Designing a minibinder against an HTH luxR-type protein from Aquibacillus halophilus

The target, an HTH luxR-type domain-containing protein, has the sequence MDGYKIQLVETECVQFFSKNKNSFETQHSLATRLGRTEEHIKETLEHLVNTSFLEVRITGKQKLFYLKKDGDYVPNNVSSRDEMEFQTIIHGLDSLTKREKEIAFNIINGLDNQTIAENLSISFHTVKNHITNIYEKLEVKDRIQFTKKIYDKRR

The starting design, a 92-residue minibinder, has the sequence PSKAELMRAYVDDLGERLASFFAANGVNSFKPEINLEIINFKEYTPQDFKEFMEFLQEQAVGFAKDNGVSTEAVKKMFDPQKLQDFLKFLEQ

Computed backbone of the complex, before any changes:
């Protein structure tokens, strides 16, 4: 399964459990709810358990997947370990809104403003306004200073 | 009735009582029937059922805590003596 499909399936799983915080699912039942095959979601479930977003409990013959209390979502980064560190750092920036964190993550991954706008389905002007707010909140003047500040928080 | 049907009835009754308790406390988001339908009790041993009930209790207590509802009241609804008597009955 290619990387785009892996990311799409991962987004669907995270959204399901985030909306249904008290749900527990088997691999089969989750696949059915999402309109996917069990094979499509297998790797995603393994990743989400390994990164402590989900827990698994075995009762009888069944694996039950459910949201880990206080677990954070870590995107499956098949191509880069640095993205995991950046996602953790950016999630911890409490001054940023959820939308600003999404944009900040795209910036640190090297995406230009037009690509960010396309990825998030918002206008170029909206992206620029968010970026201005992000830089003001983080007390940086430009993309270079922003990138350096995020890199300096790695540890 | 089969052991699996008895286990289903036990869990469904408890789920309904939990949902009513949460509703009485202003929490209507507890929907146990949706989660419990995915569980197949066929070939569950009494020990498997005990472990599932422990898991279910953990989930219900966590839900109560997250919603500011008495966790002790929820624990009492899982009635350890009733469960033990049920498990002994299944072994007959």

The site comprises a target loop carrying N22 and F24, a helix bearing S29, and strands carrying R57, T59, Q62, L64 and Y66. The binder meets it with a long loop, including I38, I39 and Y44, and with its second helix, including F52, F55 and L56. All structures and binding effects here are model predictions, and experiments might show otherwise. Each variant is built on, and compared with, the best design so far, called the incumbent. Mutations always refer to the binder.

It would seem that I39T leaves predicted affinity for the target lower. In the binder's loop, I39 packs against the target's F24 and L64, whereas threonine only grazes target Q62. A shorter, more polar side chain probably covers this hydrophobic patch poorly. The starting design remains the incumbent.

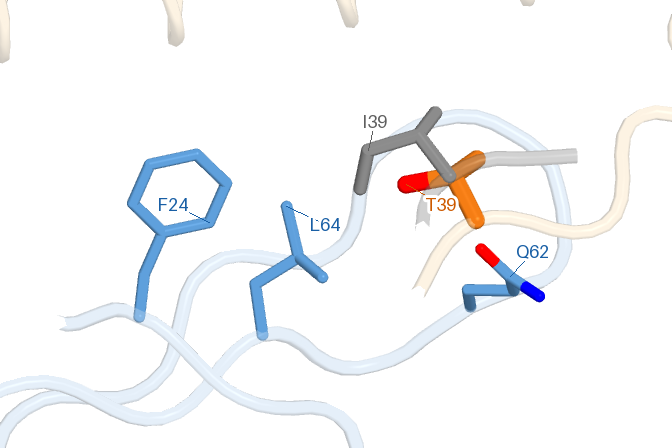
I39T beside target F24, Q62 and L64, with the old side chain gray, the new one orange and target residues blue. Only one of the repeated predictions is pictured each time, with dashes for its possible hydrogen bonds; the text goes by what most predictions agree on, which may be fewer bonds.

In this model, I39R together with F52L appears to leave the binder worse at binding the target. The charged arginine finds no steady partner, and on helix 2 the leucine only brushes target T59 and L64, where phenylalanine packed. The binder also shifts, with its I34 replacing its N35 against target F24. This variant alone cannot apportion the blame, and the pair is dropped.

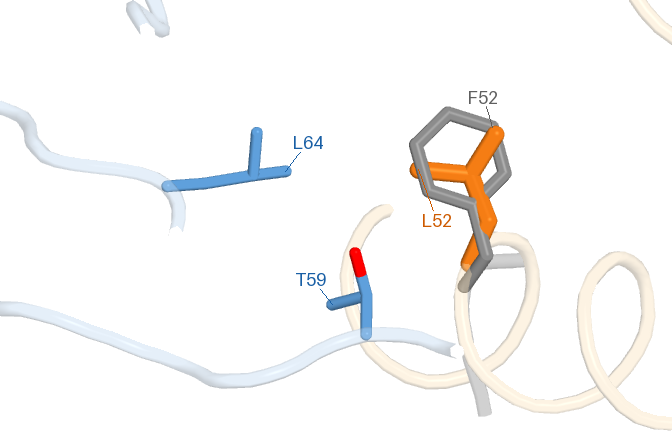
F52L with target T59 and L64.

Should E43W be adopted, the target is expected to be held about equally tightly. The loop glutamate just reaches target K61, and tryptophan makes no lasting contact, so little seems to be at stake here. Elsewhere, the binder's E33, I34 and Q59 take over from its N35 around target S23 and F24. The incumbent stays.

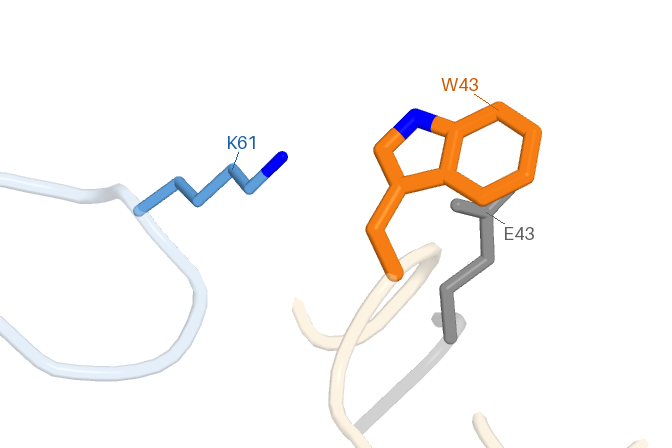
E43W with target K61.

A change is made to the binder: F55Y. The predicted outcome for binding is a steep decline. From helix 2, F55 packs against the target's F24, R57, L64 and Y66, but the variant cannot be placed on the target with confidence. Tyrosine adds only a hydroxyl, which may lack room or a hydrogen-bonding partner among these side chains. F55 is kept.

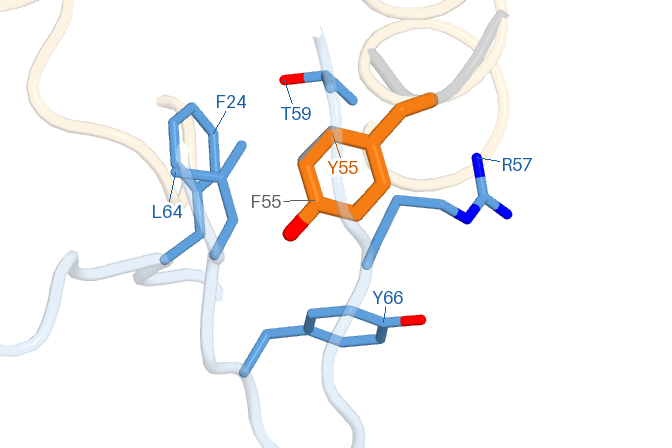
F55Y laid onto the incumbent's pose, with target F24, R57, T59, L64 and Y66.

Due to F52L alone, the modelled interaction is greatly reinforced. Leucine keeps the packing on target T59 but gives up target L64. Meanwhile the binder's N35 releases target S23 and F24, and its E33 packs on target N20 and hydrogen-bonds to the backbone of target K21 and N22. The smaller side chain may let the binder settle differently, though the contacts do not establish this. The result points to I39R as the liability in the earlier pair. F52L becomes the incumbent.

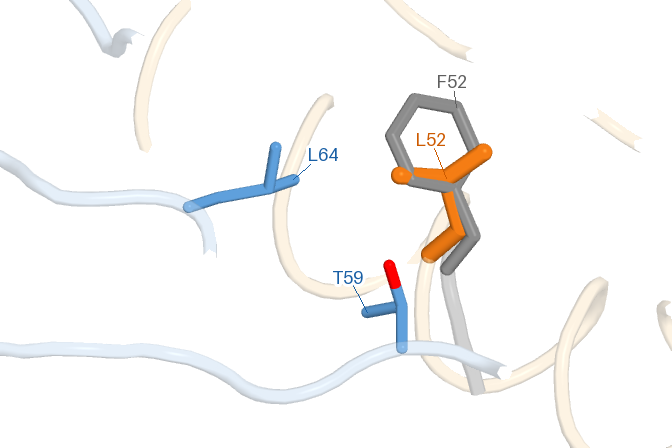
F52L with target T59 and L64.

If the binder is given I38A and Y44F, it is predicted to bind the target far worse. In the incumbent's loop, I38 packs on target F24, E25 and S29, while Y44 lies against target T59 and G60 and hydrogen-bonds to T59. The variant has no reliable bound arrangement. Alanine removes hydrophobic bulk and phenylalanine removes a hydroxyl; either could matter, and neither is kept.

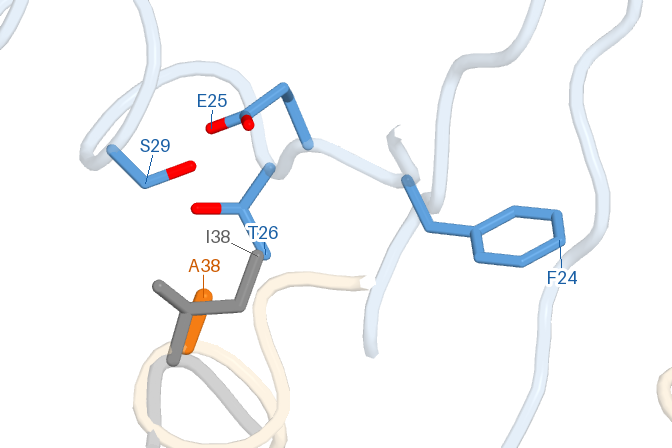
I38A with target F24, E25, T26 and S29.

It would seem that Q59W leaves predicted affinity roughly where it was. On helix 2, tryptophan preserves glutamine's hydrogen bond to the backbone of target N22 and adds packing on target F24. However, the binder's E33 loses its hold on the target loop as its N35 re-engages, so gains and losses may cancel. The incumbent is unchanged.

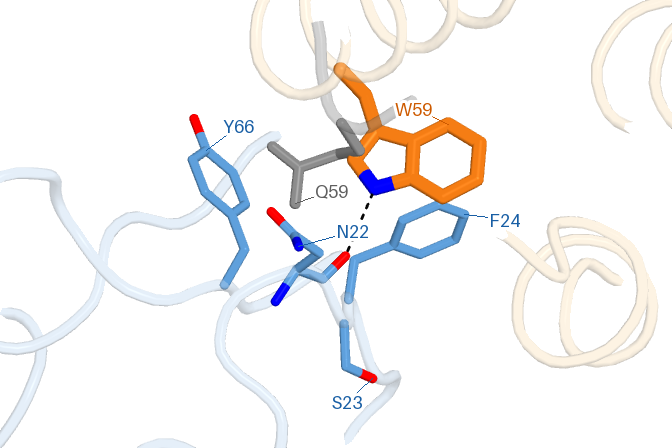
Q59W with target N22, S23, F24 and Y66.

In this model, D48W with F55D appears to leave the binder much worse at binding, with no dependable pose. D48 had rested against target G60, where tryptophan may be too bulky. Aspartate at 55 puts a small, charged group where a ring packed against target F24, R57, L64 and Y66. That seems costly even with the positive R57 nearby, but the effects cannot be separated. Both mutations are discarded.

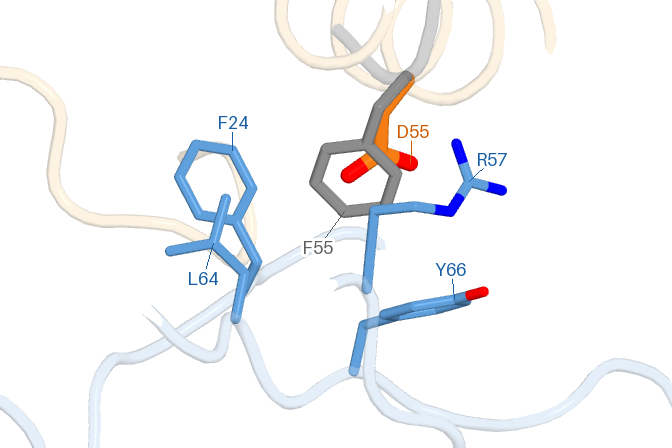
F55D laid onto the incumbent's pose, with target F24, R57, L64 and Y66.

Should P32S and Q59K be adopted, the target is expected to be held more tightly. In the binder's loop, proline only skims target R33, whereas the backbone of the more flexible serine hydrogen-bonds to it. Lysine at 59 trades a hydrogen bond to target N22 for packing on target N22 and Y66, plausibly through its long aliphatic stem. The binder's I38 gains a backbone hydrogen bond to target Q62, while its Y44 loses its hydrogen bonds to target T59. Neither mutation can be credited alone, and both join F52L in the new incumbent.

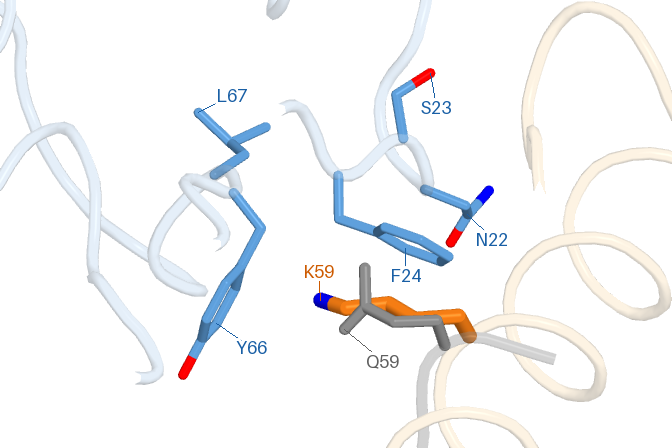
Q59K with target N22, S23, F24, Y66 and L67.

Two changes are made to the binder: I39T and F55Y. The predicted outcome for binding is a sharp decline. Both original residues pack on target F24, with F55 also reaching target R57 and Y66, and the variant's placement is uncertain. Each mutation brings a hydroxyl to a hydrophobic contact, and each was unfavorable alone in the starting design. The incumbent stands.

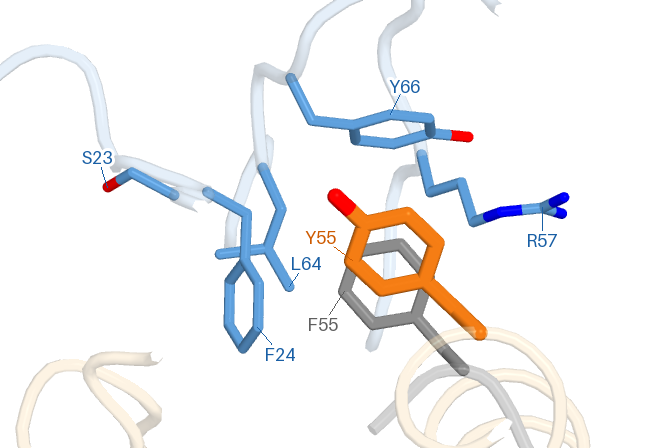
F55Y with target S23, F24, R57, L64 and Y66.

Due to F55Y alone, the modelled interaction is severely undermined. Tyrosine still packs on target F24 and Y66 but loses target R57, which now forms a salt bridge with the binder's E51. That new pairing evidently does not compensate. As the same mutation also set back the starting design, the site seems to prefer an unsubstituted ring, and F55 stays.

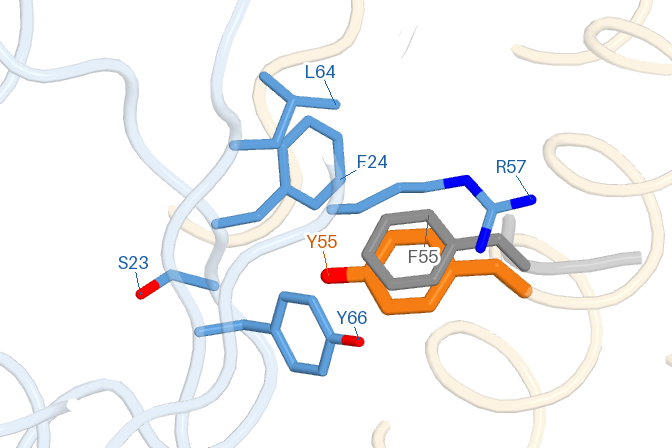
F55Y with target S23, F24, R57, L64 and Y66.

If the binder is given R17Q, it is predicted to bind the target much as before. Position 17 lies on helix 1, and neither arginine nor glutamine makes steady contact with the target, which probably explains the indifference. The mutation is not carried forward.

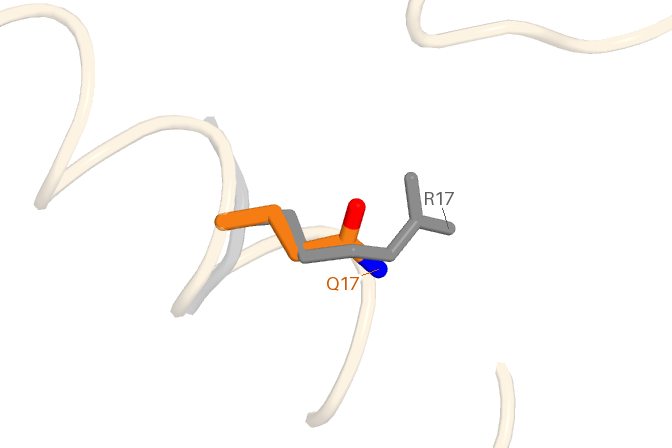
R17Q, with no target residue close enough to be drawn.

It would seem that E43K with L56M leaves predicted affinity lower. In this incumbent, E43 packs on target G60 and hydrogen-bonds to the backbone of target K61, while L56 packs on target F24. Both replacements make only glancing contact, and the binder's I38 loses its bond to target Q62. Lysine may be repelled by K61, and flexible methionine may fit less snugly, but neither is tested alone. The pair is set aside.

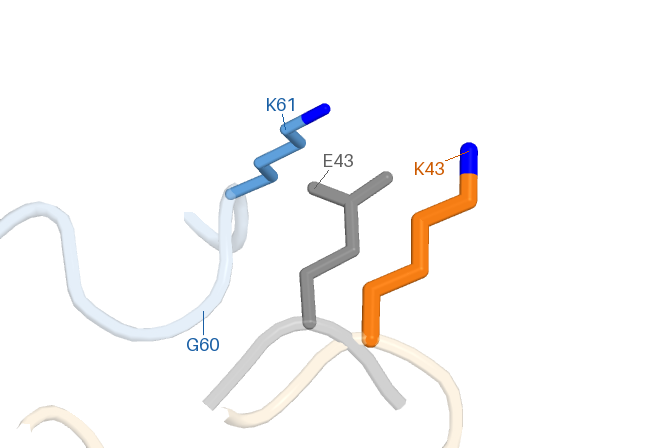
E43K with target G60 and K61.

In this model, I38L appears to leave the binder neither better nor worse at binding. Leucine loses touch with target T26 but retains the packing on target F24, E25 and S29 and the backbone hydrogen bond to target Q62. A similarly sized aliphatic residue seems to do the same job. The incumbent keeps I38.

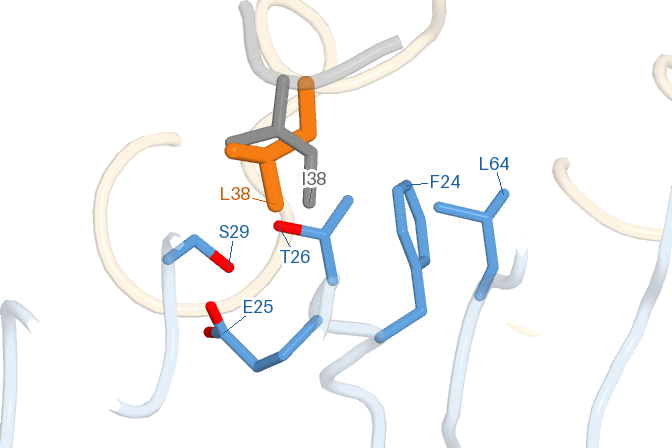
I38L with target F24, E25, T26, S29 and L64.

Should I39Y be adopted, the target is expected to be held far more weakly. Tyrosine keeps the contact with target F24 and adds target L64, while the binder's E43, Y44 and D48 rearrange their contacts around target T59, G60 and Q62. These contacts do not explain so large a drop, although the bulky ring may strain the loop. I39 is retained.

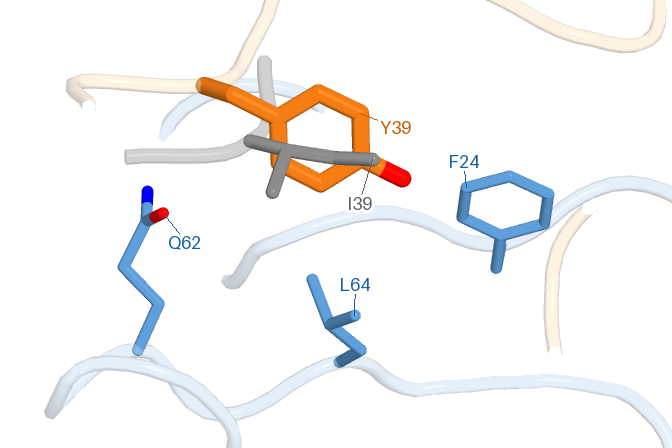
I39Y with target F24, Q62 and L64.

Two changes are made to the binder: I38A and F63R. The predicted outcome for binding is a large decline. Alanine loses isoleucine's packing on target F24 and E25 and only grazes target T26, S29 and Q62. On helix 2, arginine packs on target N22 as phenylalanine did, but the binder's E33 loses hydrogen bonds to target K21 and N22. Suspicion falls on I38A, given its earlier pairing, yet it is never isolated. Neither mutation is kept.

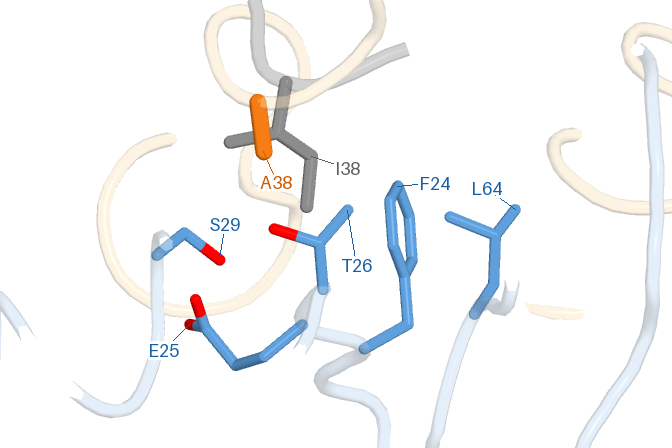
I38A with target F24, E25, T26, S29 and L64.

Due to E33R and I39G, the modelled interaction is badly undermined. The binder's E33 had nestled along target N20 to S23, hydrogen-bonding to K21, N22 and S23. Arginine bonds instead to target K19 and N20, perhaps because its length and positive charge suit the original niche poorly. Glycine, having no side chain, gives up the packing on target F24. Both losses may contribute, and the incumbent holds.

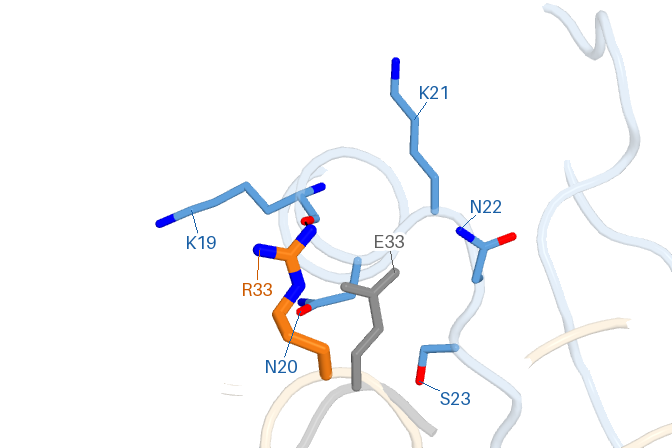
E33R with target K19, N20, K21, N22 and S23.

If the binder is given E33D and F55Q, it is predicted to bind the target far worse. Aspartate keeps the charge but only the backbone hydrogen bond to target S23, suggesting that it is too short. Glutamine still touches target F24 and Y66 but loses target R57, and the binder's I39 and L56 come away from F24. Again the blame cannot be divided, and both are dropped.

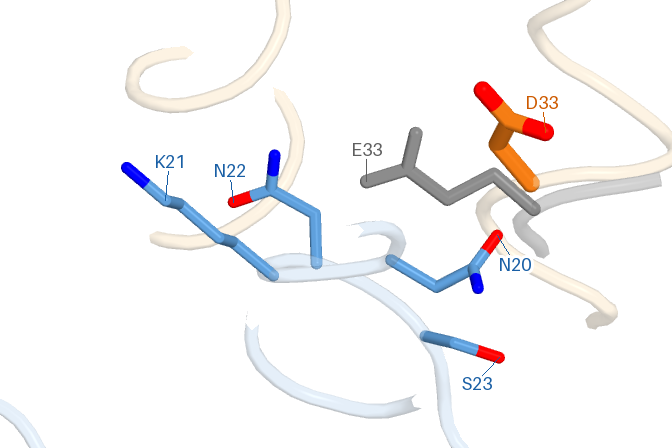
E33D with target N20, K21, N22 and S23.

The best design overall carries P32S, F52L and Q59K. It is predicted to bind far better than the starting design, with a confidently modelled interface, and its sequence is PSKAELMRAYVDDLGERLASFFAANGVNSFKSEINLEIINFKEYTPQDFKELMEFLQEKAVGFAKDNGVSTEAVKKMFDPQKLQDFLKFLEQ

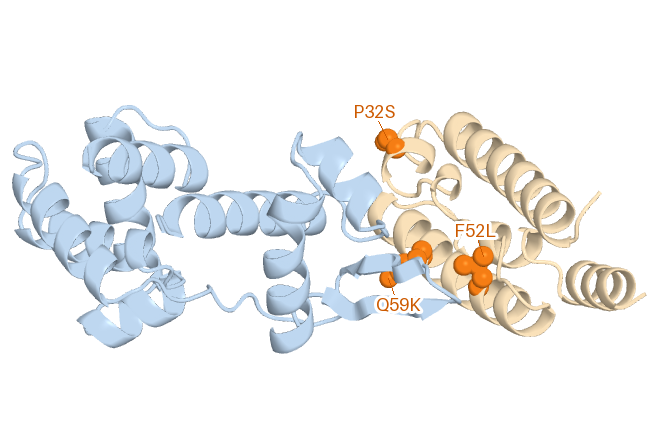
The final complex, with the target pale blue, the binder pale orange and side chains that differ from the start shown as orange spheres.

The predictions favor a binder that surrounds the target's F24 with hydrophobic side chains, here I34, I38, I39, F55 and L56. Binder position 55 does best with phenylalanine, which also reaches target R57 and Y66, and even tyrosine is strongly disfavored. Position 39 prefers isoleucine to the smaller, charged or aromatic residues tried. Position 38 accepts isoleucine or leucine, while alanine appears only in much poorer variants. At 52, leucine is favored over phenylalanine.

Around this core, the predictions favor glutamate at binder position 33 to hydrogen-bond with the target's K21 to S23 stretch, serine at 32 together with lysine at 59, and probably glutamate rather than lysine at 43, although evidence for these choices comes from paired mutations. They argue against adding hydroxyls or charge at 39 and 55, or stripping bulk from 38 and 39. An added contact is not enough by itself to improve predicted binding.